Shaping an antibody against a UPF0175 family protein

The target was a UPF0175 family protein from a Chloroflexota bacterium, and the sequence used here may represent just one domain of it. The site was a mostly helical surface that mixed hydrophobic side chains with acidic ones. The binder was an antibody Fv, a pair of heavy-chain and light-chain variable domains.

Target sequence: MTTDEVVLEVRLPRELALAMQTAGLEETALPDEMRKALAISLFRRGLFSIGKAAELAGVPLAEFMELLVENRVPVAEYSPEEVERDAATIERAER

Starting antibody: VH: QVQLQQPGAELVKPGTSMKLSCKASGYNFTNGFMHWVKQRPGQGLEWIGMILIIFDVIKYNENFKSKATLTVDKSSSTAYMQFSSLTSEDSAVYYCVRKPLGSSVDVAGREYWGQGTTLTVSS VL: DIVLTQSPASLAVSLGQRATISCRASESVYDDGDSYMHWYQQKPGQPPKLLIFRASNLNSGIPVRFSGSGSRTDFTLTINPVEADDVATYYCHQSNESPRTFGSGTKLEIK

The two are predicted to dock like this:
């Protein structure tokens, strides 16, 4: 059976991994945090729609929008074209 | 804590333009939607439109699209509704309403209403 | 536009009794497991206050004597037992489609 997933191996220097744990990022939570960070970056760069970015982050759209607010994603980077692309998705999340 | 401050009353002449304000405090202004609702005496509530504040994404009720313009000023945490050319039909109480981004049961009920501005359009 | 028809337009209920208010939508407000029908209470000189969201979820701080039921097009707000503080106008509201719409209201009085 083929899977619909790609597995990526990420190697971190031990000292940096300990520093991240000291900062409150437990190793078991790290994959989810990395997906969220990547999703925000791809959305900010205009590479992913808001719906696709939420899917990558592994969270409902409403939660992903809260992540964008928390990470102070600037409105100037969300172009009128990107707004039009995402308008129906955003409207559905408000219900 | 969370407050949406609106002027209590405004008296204006027909044919003028005016901007109603809604100043938010006690929460992160960009976290949510701002809605506007009209209520005329003896008549129900009418939804005017909404704005997703972080991205300025606006949806209007088509009946108000030529009458009202929704904007926000993020630096002052203030939402605005501007009227084009007021008539006596615009006399009403206008509410701003903050609705959250989240849809879970812990979040979805966290909506806040301003006290409303009573707009009177009279010659 | 989804038209919301409330009944009755007014009712008088004795203290301690049950009040039942119905709302019928001209089109289904159901999507993906939820009915996007909400109930508000409004007293004179105050903004509406959210009682029930998505048909049956009691909002924080609202007494358990308020409850909502229904699905798709037919919805009910129940107040049991009715107390003096419940004198108000009650509105249903749908958010499934734009424009968002409200019912015409039901005025509750104490007999």
């Amino acid at each position: 059976m083929t899977t619909d997933e790609v597995v990526l191996e990420v190697r971190l220097p031990r000292e940096l991994a300990l520093a991240m744990q000291t900062a409150g990022l437990e190793e078991t939570a790290l994959p989810d945090e990395m997906r969220k960070a990547l999703a925000i970056s791809l959305f900010r760069r205009g590479l992913f729609s808001i719906g696709k970015a939420a899917e990558l982050a592994g969270v409902p759209l409403a939660e992903f929008m809260e992540l964008l607010v928390e990470n102070r994603v600037p409105v100037a980077e969300y172009s009128p074209e990107e707004v039009e692309r995402d308008a129906a998705t955003i409207e559905r999340a408000e219900r | 804590q969370v407050q949406l401050q609106q002027p209590g009353a405004e008296l204006v002449k027909p044919g003028t333009s005016m901007k109603l304000s809604c100043k938010a405090s006690g929460y992160n202004f960009t976290n949510g939607f701002m809605h506007w609702v009209k209520q005329r005496p003896g008549q129900g509530l009418e939804w005017i439109g909404m704005i997703l504040i972080i991205f300025d994404v606006i949806k209007y009720n088509e009946n108000f699209k030529s009458k009202a313009t929704l904007t926000v000023d993020k630096s002052s945490s203030t939402a605005y509704m501007q009227f084009s050319s007021l008539t006596s039909e615009d006399s009403a109480v206008y509410y701003c309403v903050r609705k959250p981004l989240g849809s879970s049961v812990d979040v979805a009920g966290r909506e806040y209403w301003g006290q409303g501005t009573t707009l009177t359009v009279s010659s | 536009d989804i038209v919301l028809t409330q009944s009755p337009a007014s009712l008088a209920v004795s203290l301690g009794q049950r009040a039942t208010i119905s709302c019928r939508a001209s089109e289904s407000v159901y999507d993906d497991g939820d009915s996007y029908m909400h109930w508000y209470q409004q007293k004179p000189g105050q903004p509406p206050k959210l009682l029930i969201f998505r048909a049956s979820n009691l909002n924080s701080g609202i007494p358990v004597r308020f409850s909502g039921s229904g699905s798709r097009t037919d919805f009910t707000l129940t107040i049991n037992p009715v107390e003096a503080d419940d004198v108000a106008t009650y509105y249903c509201h749908q958010s499934n489609e734009s424009p968002r719409t409200f019912g015409s209201g039901t005025k509750l009085e104490i007999k």

Residues are numbered sequentially along each chain, without a standard antibody scheme. Plausible as they may look, all the structures and binding effects here were computed, and none was measured. A script chose the substitutions, and each mutant was built on and compared with the best design so far, called the template. The starting antibody was the first template, and it could not be placed on the target with confidence.

The first mutant was light-chain D31Y, which traded a small acid in CDR-L1 for a large aromatic residue. Without a dependable pose, D31 had no known partners. By the model's reckoning, the mutant was a weaker binder than the template. Its position was just as uncertain, so no contact could explain the drop, and the aspartate stayed.

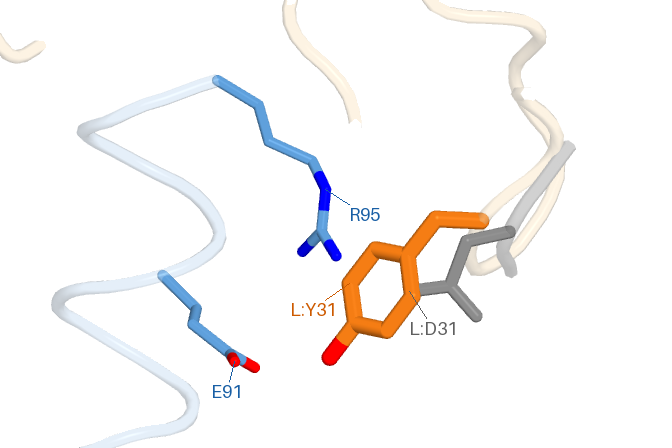
Light-chain D31Y near target E91 and R95 in superimposed models, with the old side chain in gray, the new one in orange and target residues in blue. Only one of the repeated predictions is pictured each time, with dashes for its possible hydrogen bonds; only those that persist from model to model count as bonds in the text.

Heavy-chain N31H put an imidazole ring in place of an amide in CDR-H1, where the asparagine likewise had no contacts that could be trusted. The substitution left the predicted hold on the target about as it was. There was still no clear pose to interpret, and the template was unchanged.

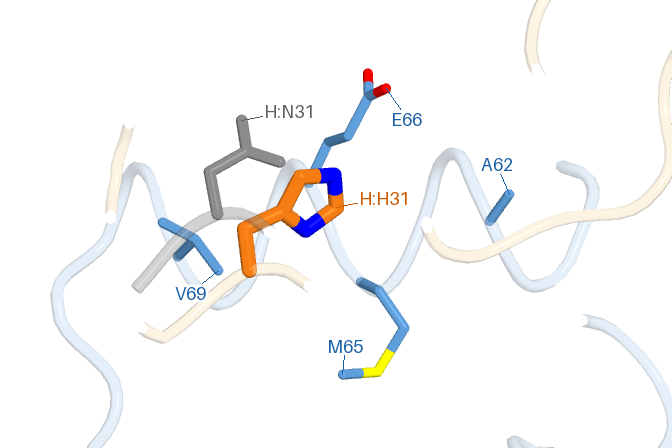
Heavy-chain N31H with target A62, M65, E66 and V69.

Heavy-chain L101V shortened a hydrophobic side chain in CDR-H3 by one carbon. What the leucine touched was unknown. Here, predicted binding got better, and a definite pose emerged. The valine packed against target L61, A62, M65, I90 and A93, a hydrophobic patch formed by two helical stretches. A compact, branched side chain probably fitted where leucine reached too far, allowing the rest of the antibody to settle. This mutant became the template.

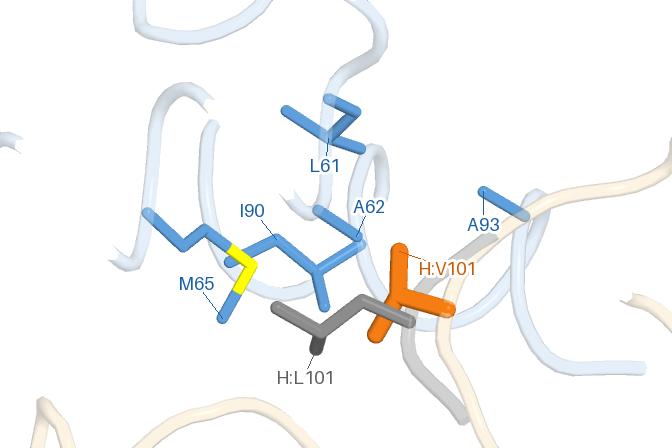
Heavy-chain L101V in superimposed models, with target L61, A62, M65, I90 and A93.

Heavy-chain M50Y changed a CDR-H2 methionine that rested against target E91. The mutant was computed to be about as good a binder as the template. Tyrosine kept that packing and added a hydrogen bond to E91, while heavy-chain N28 lost touch with target E66. A hydroxyl suits a glutamate, but the gain may have been offset by the loss elsewhere. The substitution was not adopted.

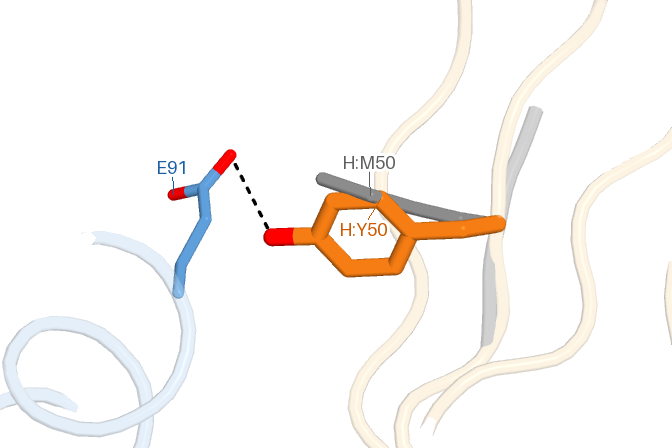
Heavy-chain M50Y with target E91.

The next mutant combined heavy-chain L52Y + V101M with light-chain Y36E. In the template, L52 packed against target A87 and I90, V101 sat in the hydrophobic patch, and Y36 lay against target R95 and hydrogen-bonded to it. Together, the substitutions left the modelled hold far looser, and the antibody no longer had a reliable pose. The larger heavy-chain residues may have crowded the surface around target I90, and glutamate, despite its complementary charge, offered R95 no ring to lie against. The blame could not be divided among them, and all were discarded.

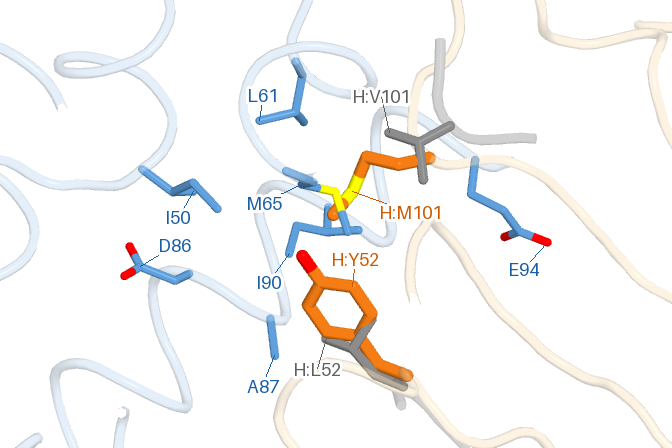
Heavy-chain V101M + L52Y in superimposed models, with target I50, L61, M65, D86, A87, I90 and E94.

Heavy-chain S103L replaced a CDR-H3 serine that only grazed target A93. With this substitution, predicted binding stayed roughly where it was. Leucine made fuller contact with A93, but heavy-chain F55 came away from target F43. Position 103 seemed to lie at the rim of the interface, where extra hydrophobic bulk bought little, so the template kept its serine.

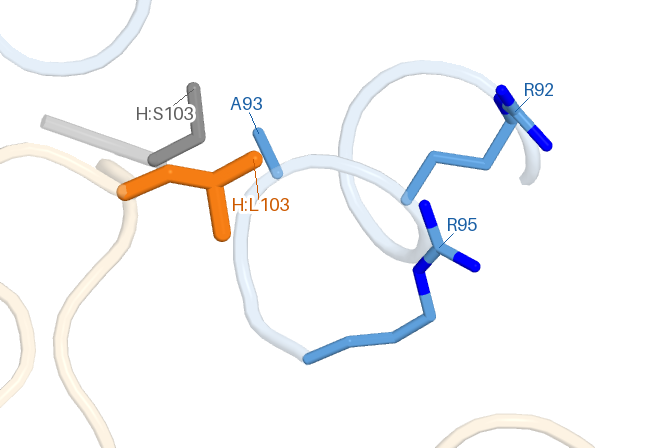
Heavy-chain S103L with target R92, A93 and R95.

Heavy-chain N31S returned to CDR-H1, where the asparagine could now be seen packing against target M65 and E66 and hydrogen-bonding to the backbone of A62. The model rated this mutant a stronger binder than the template. Serine kept the packing but lost the hydrogen bond, and heavy-chain V101 lost contact with target A62. In exchange, heavy-chain T30 and I54 both reached target V69. The smaller residue perhaps let the loops lie closer to the helix, which could be worth more than a hydrogen bond. N31S joined L101V in the template.

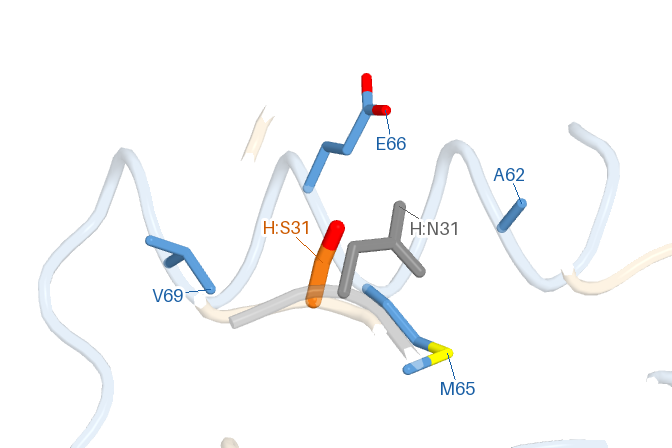
Heavy-chain N31S with target A62, M65, E66 and V69.

Then came heavy-chain S31T + F55M + S103D. S31 had been touching target M65 and E66, and S103 just brushed A93. F55, in CDR-H2, spread across target F43, V75, Y78, V83, D86 and I90. The combination left the expected hold essentially unchanged. Threonine and aspartate made the same contacts as the serines they replaced. Methionine gave up F43, V75 and Y78 but picked up A87. Meanwhile, heavy-chain I54 shifted from target L68 to M65, and heavy-chain V101 lost target A93. This hydrophobic surface apparently accepted more than one packing arrangement, though opposing effects could have cancelled. The mutant was set aside.

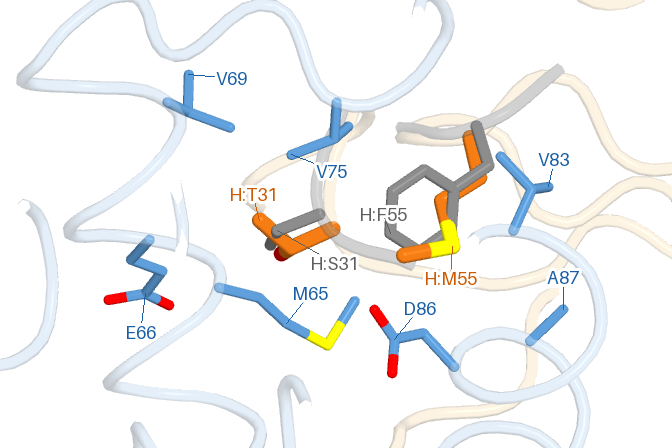
Heavy-chain F55M + S31T with target M65, E66, V69, V75, V83, D86 and A87.

Heavy-chain V101L restored the original leucine, now with serine at position 31. The valine had been packing against target L61, M65, I90 and A93. In the prediction, binding got much worse, and the pose became uncertain again. Since nothing else had been substituted, this pointed to a tight limit on size or shape at position 101. Valine stayed.

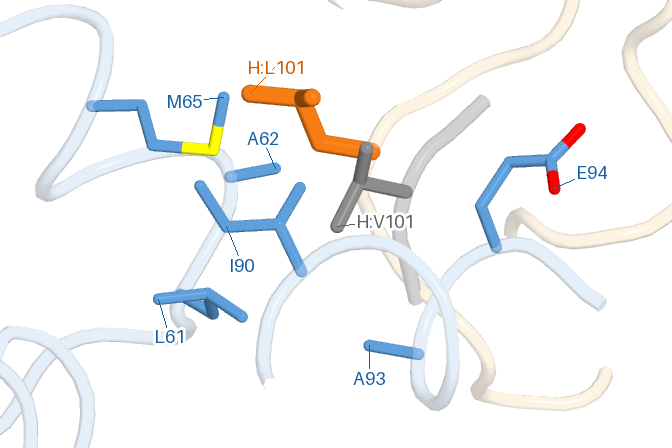
Heavy-chain V101L in superimposed models, with target L61, A62, M65, I90, A93 and E94.

Heavy-chain K59R altered a CDR-H2 lysine that formed a salt bridge with target E91. By the model's estimate, the mutant bound about as well as the template. Arginine's broad guanidinium group bridged to both E84 and E91. Salt bridges near solvent often add little because they compete with water, which may be why the extra partner made no clear difference. The template was retained.

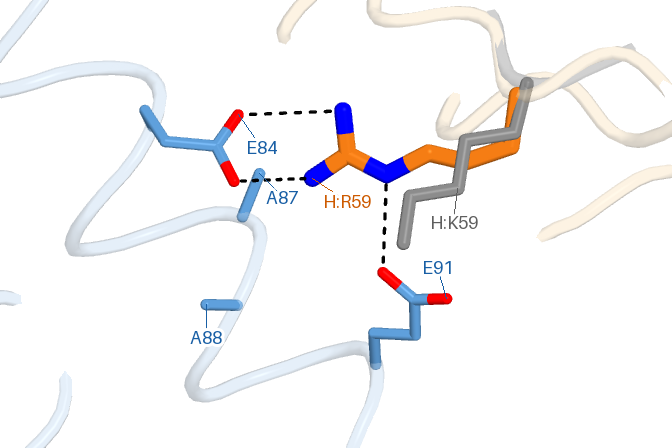
Heavy-chain K59R with target E84, A87, A88 and E91.

Light-chain N96R changed a CDR-L3 asparagine that hydrogen-bonded to target R95. It left the computed hold much as it was. The hydrogen bond gave way to two positive charges close together, so the contacts did not account for the lack of a penalty. Possibly R95, at the very end of the target chain, was exposed enough for water to screen the repulsion. The substitution was not kept.

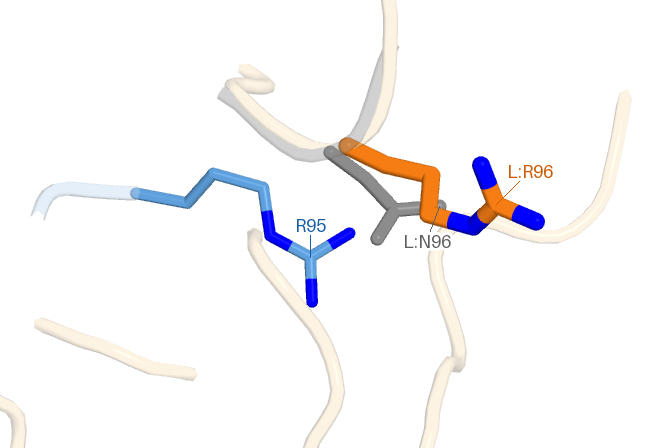
Light-chain N96R with target R95.

Heavy-chain R110E reversed the charge of a CDR-H3 residue that had no lasting contact with the target. Modelled binding stayed about where it was. The glutamate found no steady partner either, suggesting that charge mattered little this far from the surface. The arginine remained.

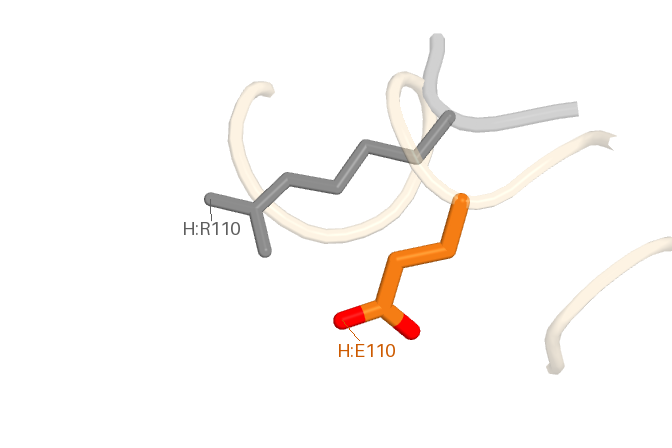
Heavy-chain R110E, with no target residue near enough to be drawn.

Heavy-chain M50Y + K59R + S103D brought together substitutions seen in separate mutants. In the template, M50 packed against target E91, K59 formed a salt bridge with it, and S103 skimmed target A93. This mutant was predicted to be a stronger binder than the template. Y50 packed against E91 and hydrogen-bonded to it, while R59 paired with both E84 and E91. D103 had no steady target contact, and heavy-chain F55 lost target F43. Small gains around the glutamates may have added up. However, neither M50Y nor K59R had helped alone, and S103D was never tried by itself, so the credit belonged to the set. All three entered the template.

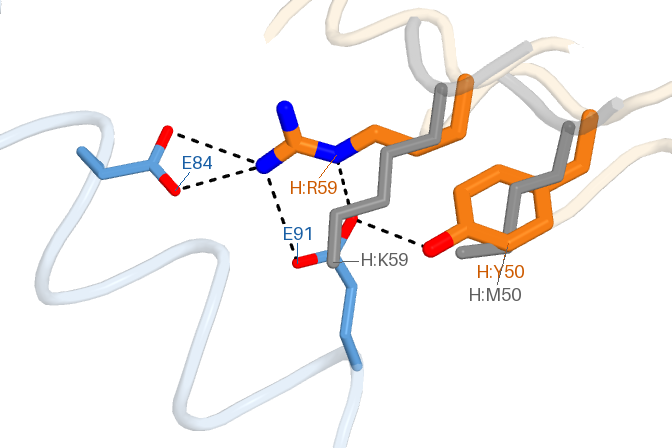
Heavy-chain K59R + M50Y with target E84 and E91.

Heavy-chain V101L was then tried on this new template, in which the valine touched target L61, A62, M65, I90 and A93. It left the predicted hold far looser. A pose survived this time, but leucine reached only A62 and M65. Heavy-chain N28, T30 and S31 lost their contacts with target E66, V69 and M65, respectively, although heavy-chain I54 gained M65. The longer side chain seemed to sit poorly in the patch and prop CDR-H1 away from the helix. Valine was kept.

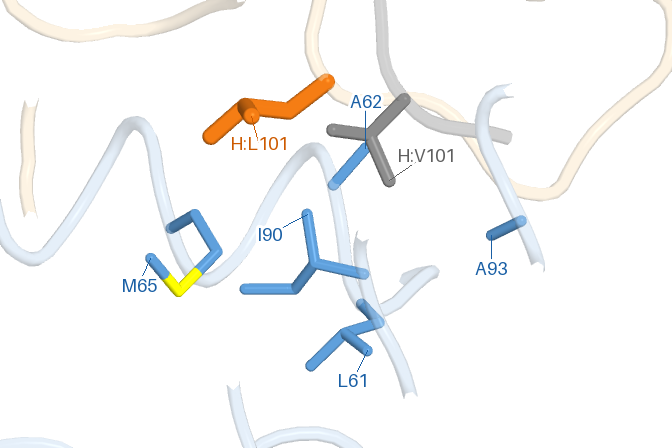
Heavy-chain V101L with target L61, A62, M65, I90 and A93.

Heavy-chain V57T gave a hydroxyl to a CDR-H2 residue that lay at the fringe of target V83, A87 and E91. As modelled, the mutant was about as good a binder as the template. Threonine, nearly the same shape as valine, made the same glancing contacts and was probably too peripheral for its polarity to matter. The template did not change.

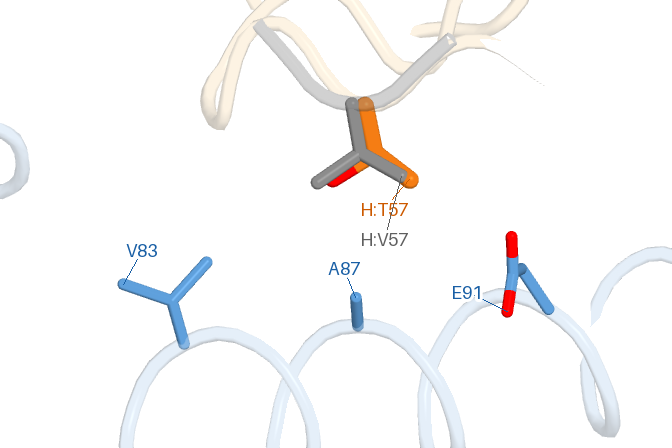
Heavy-chain V57T with target V83, A87 and E91.

Heavy-chain R59Y swapped in an aromatic ring for the arginine that bridged target E84 and E91. With tyrosine there, predicted binding got worse. Y59 made no steady contact with the target, and heavy-chain I54 slipped off target V69. Both lysine and arginine had paired with E91, so the loss of positive charge was the likely cause. The arginine stayed.

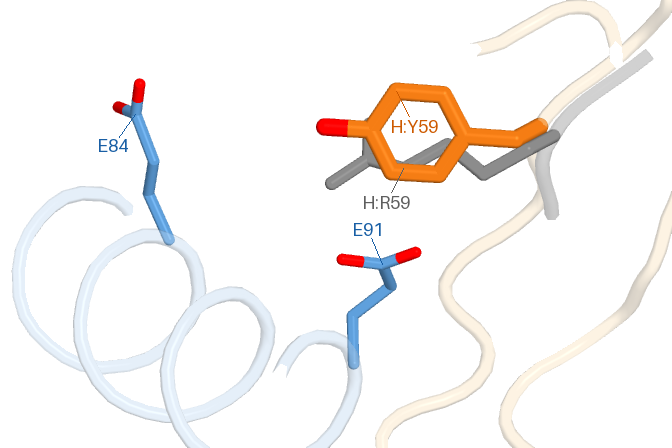
Heavy-chain R59Y with target E84 and E91.

The best design overall carried heavy-chain N31S + M50Y + K59R + L101V + S103D, with the light chain unchanged. It was predicted to bind far better than the starting antibody, though confidence in its modelled interface was only moderate.

Final antibody: VH: QVQLQQPGAELVKPGTSMKLSCKASGYNFTSGFMHWVKQRPGQGLEWIGYILIIFDVIRYNENFKSKATLTVDKSSSTAYMQFSSLTSEDSAVYYCVRKPVGDSVDVAGREYWGQGTTLTVSS VL: DIVLTQSPASLAVSLGQRATISCRASESVYDDGDSYMHWYQQKPGQPPKLLIFRASNLNSGIPVRFSGSGSRTDFTLTINPVEADDVATYYCHQSNESPRTFGSGTKLEIK

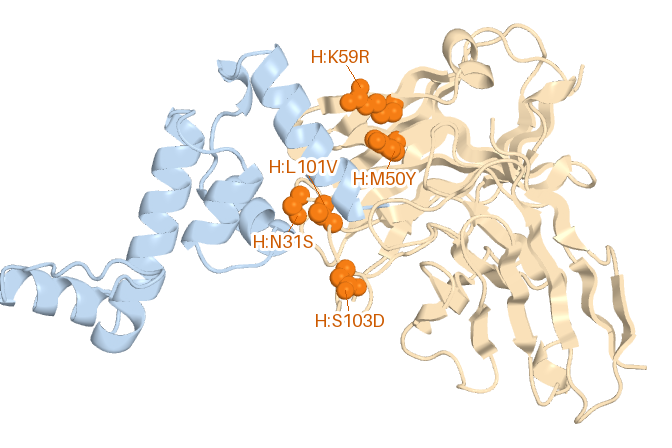
The whole final complex, with the target in pale blue, the antibody in pale orange and the side chains that differ from the start as orange spheres.

For this target, the predictions favored a compact hydrophobic residue at heavy-chain 101 above all, with valine fitting the patch of target L61, A62, M65, I90 and A93. Around it, they favored a small serine at heavy-chain 31 against target M65 and E66. Hydrophobic heavy-chain L52, I54 and F55 covered the neighboring surface, including target L68, V69, V83, A87 and I90.

The target's acids were met by positive charges and hydrogen-bond donors. The favored arrangement had heavy-chain R59 between target E84 and E91, and heavy-chain Y50 on E91. Target E94 was held by heavy-chain H35 and K99 and light-chain R100, none of which was varied. Target R95 paired with light-chain D31 and lay against light-chain Y36, and that salt bridge may explain in hindsight why D31Y fared poorly.

The predictions argued against leucine at heavy-chain 101, against trading the charge at heavy-chain 59 or light-chain 31 for tyrosine, and against combining heavy-chain L52Y + V101M with light-chain Y36E. Lone substitutions at heavy-chain 57, 103 and 110 or light-chain 96 made little difference. What the models favored was a close hydrophobic fit at the center, with complementary charges around it.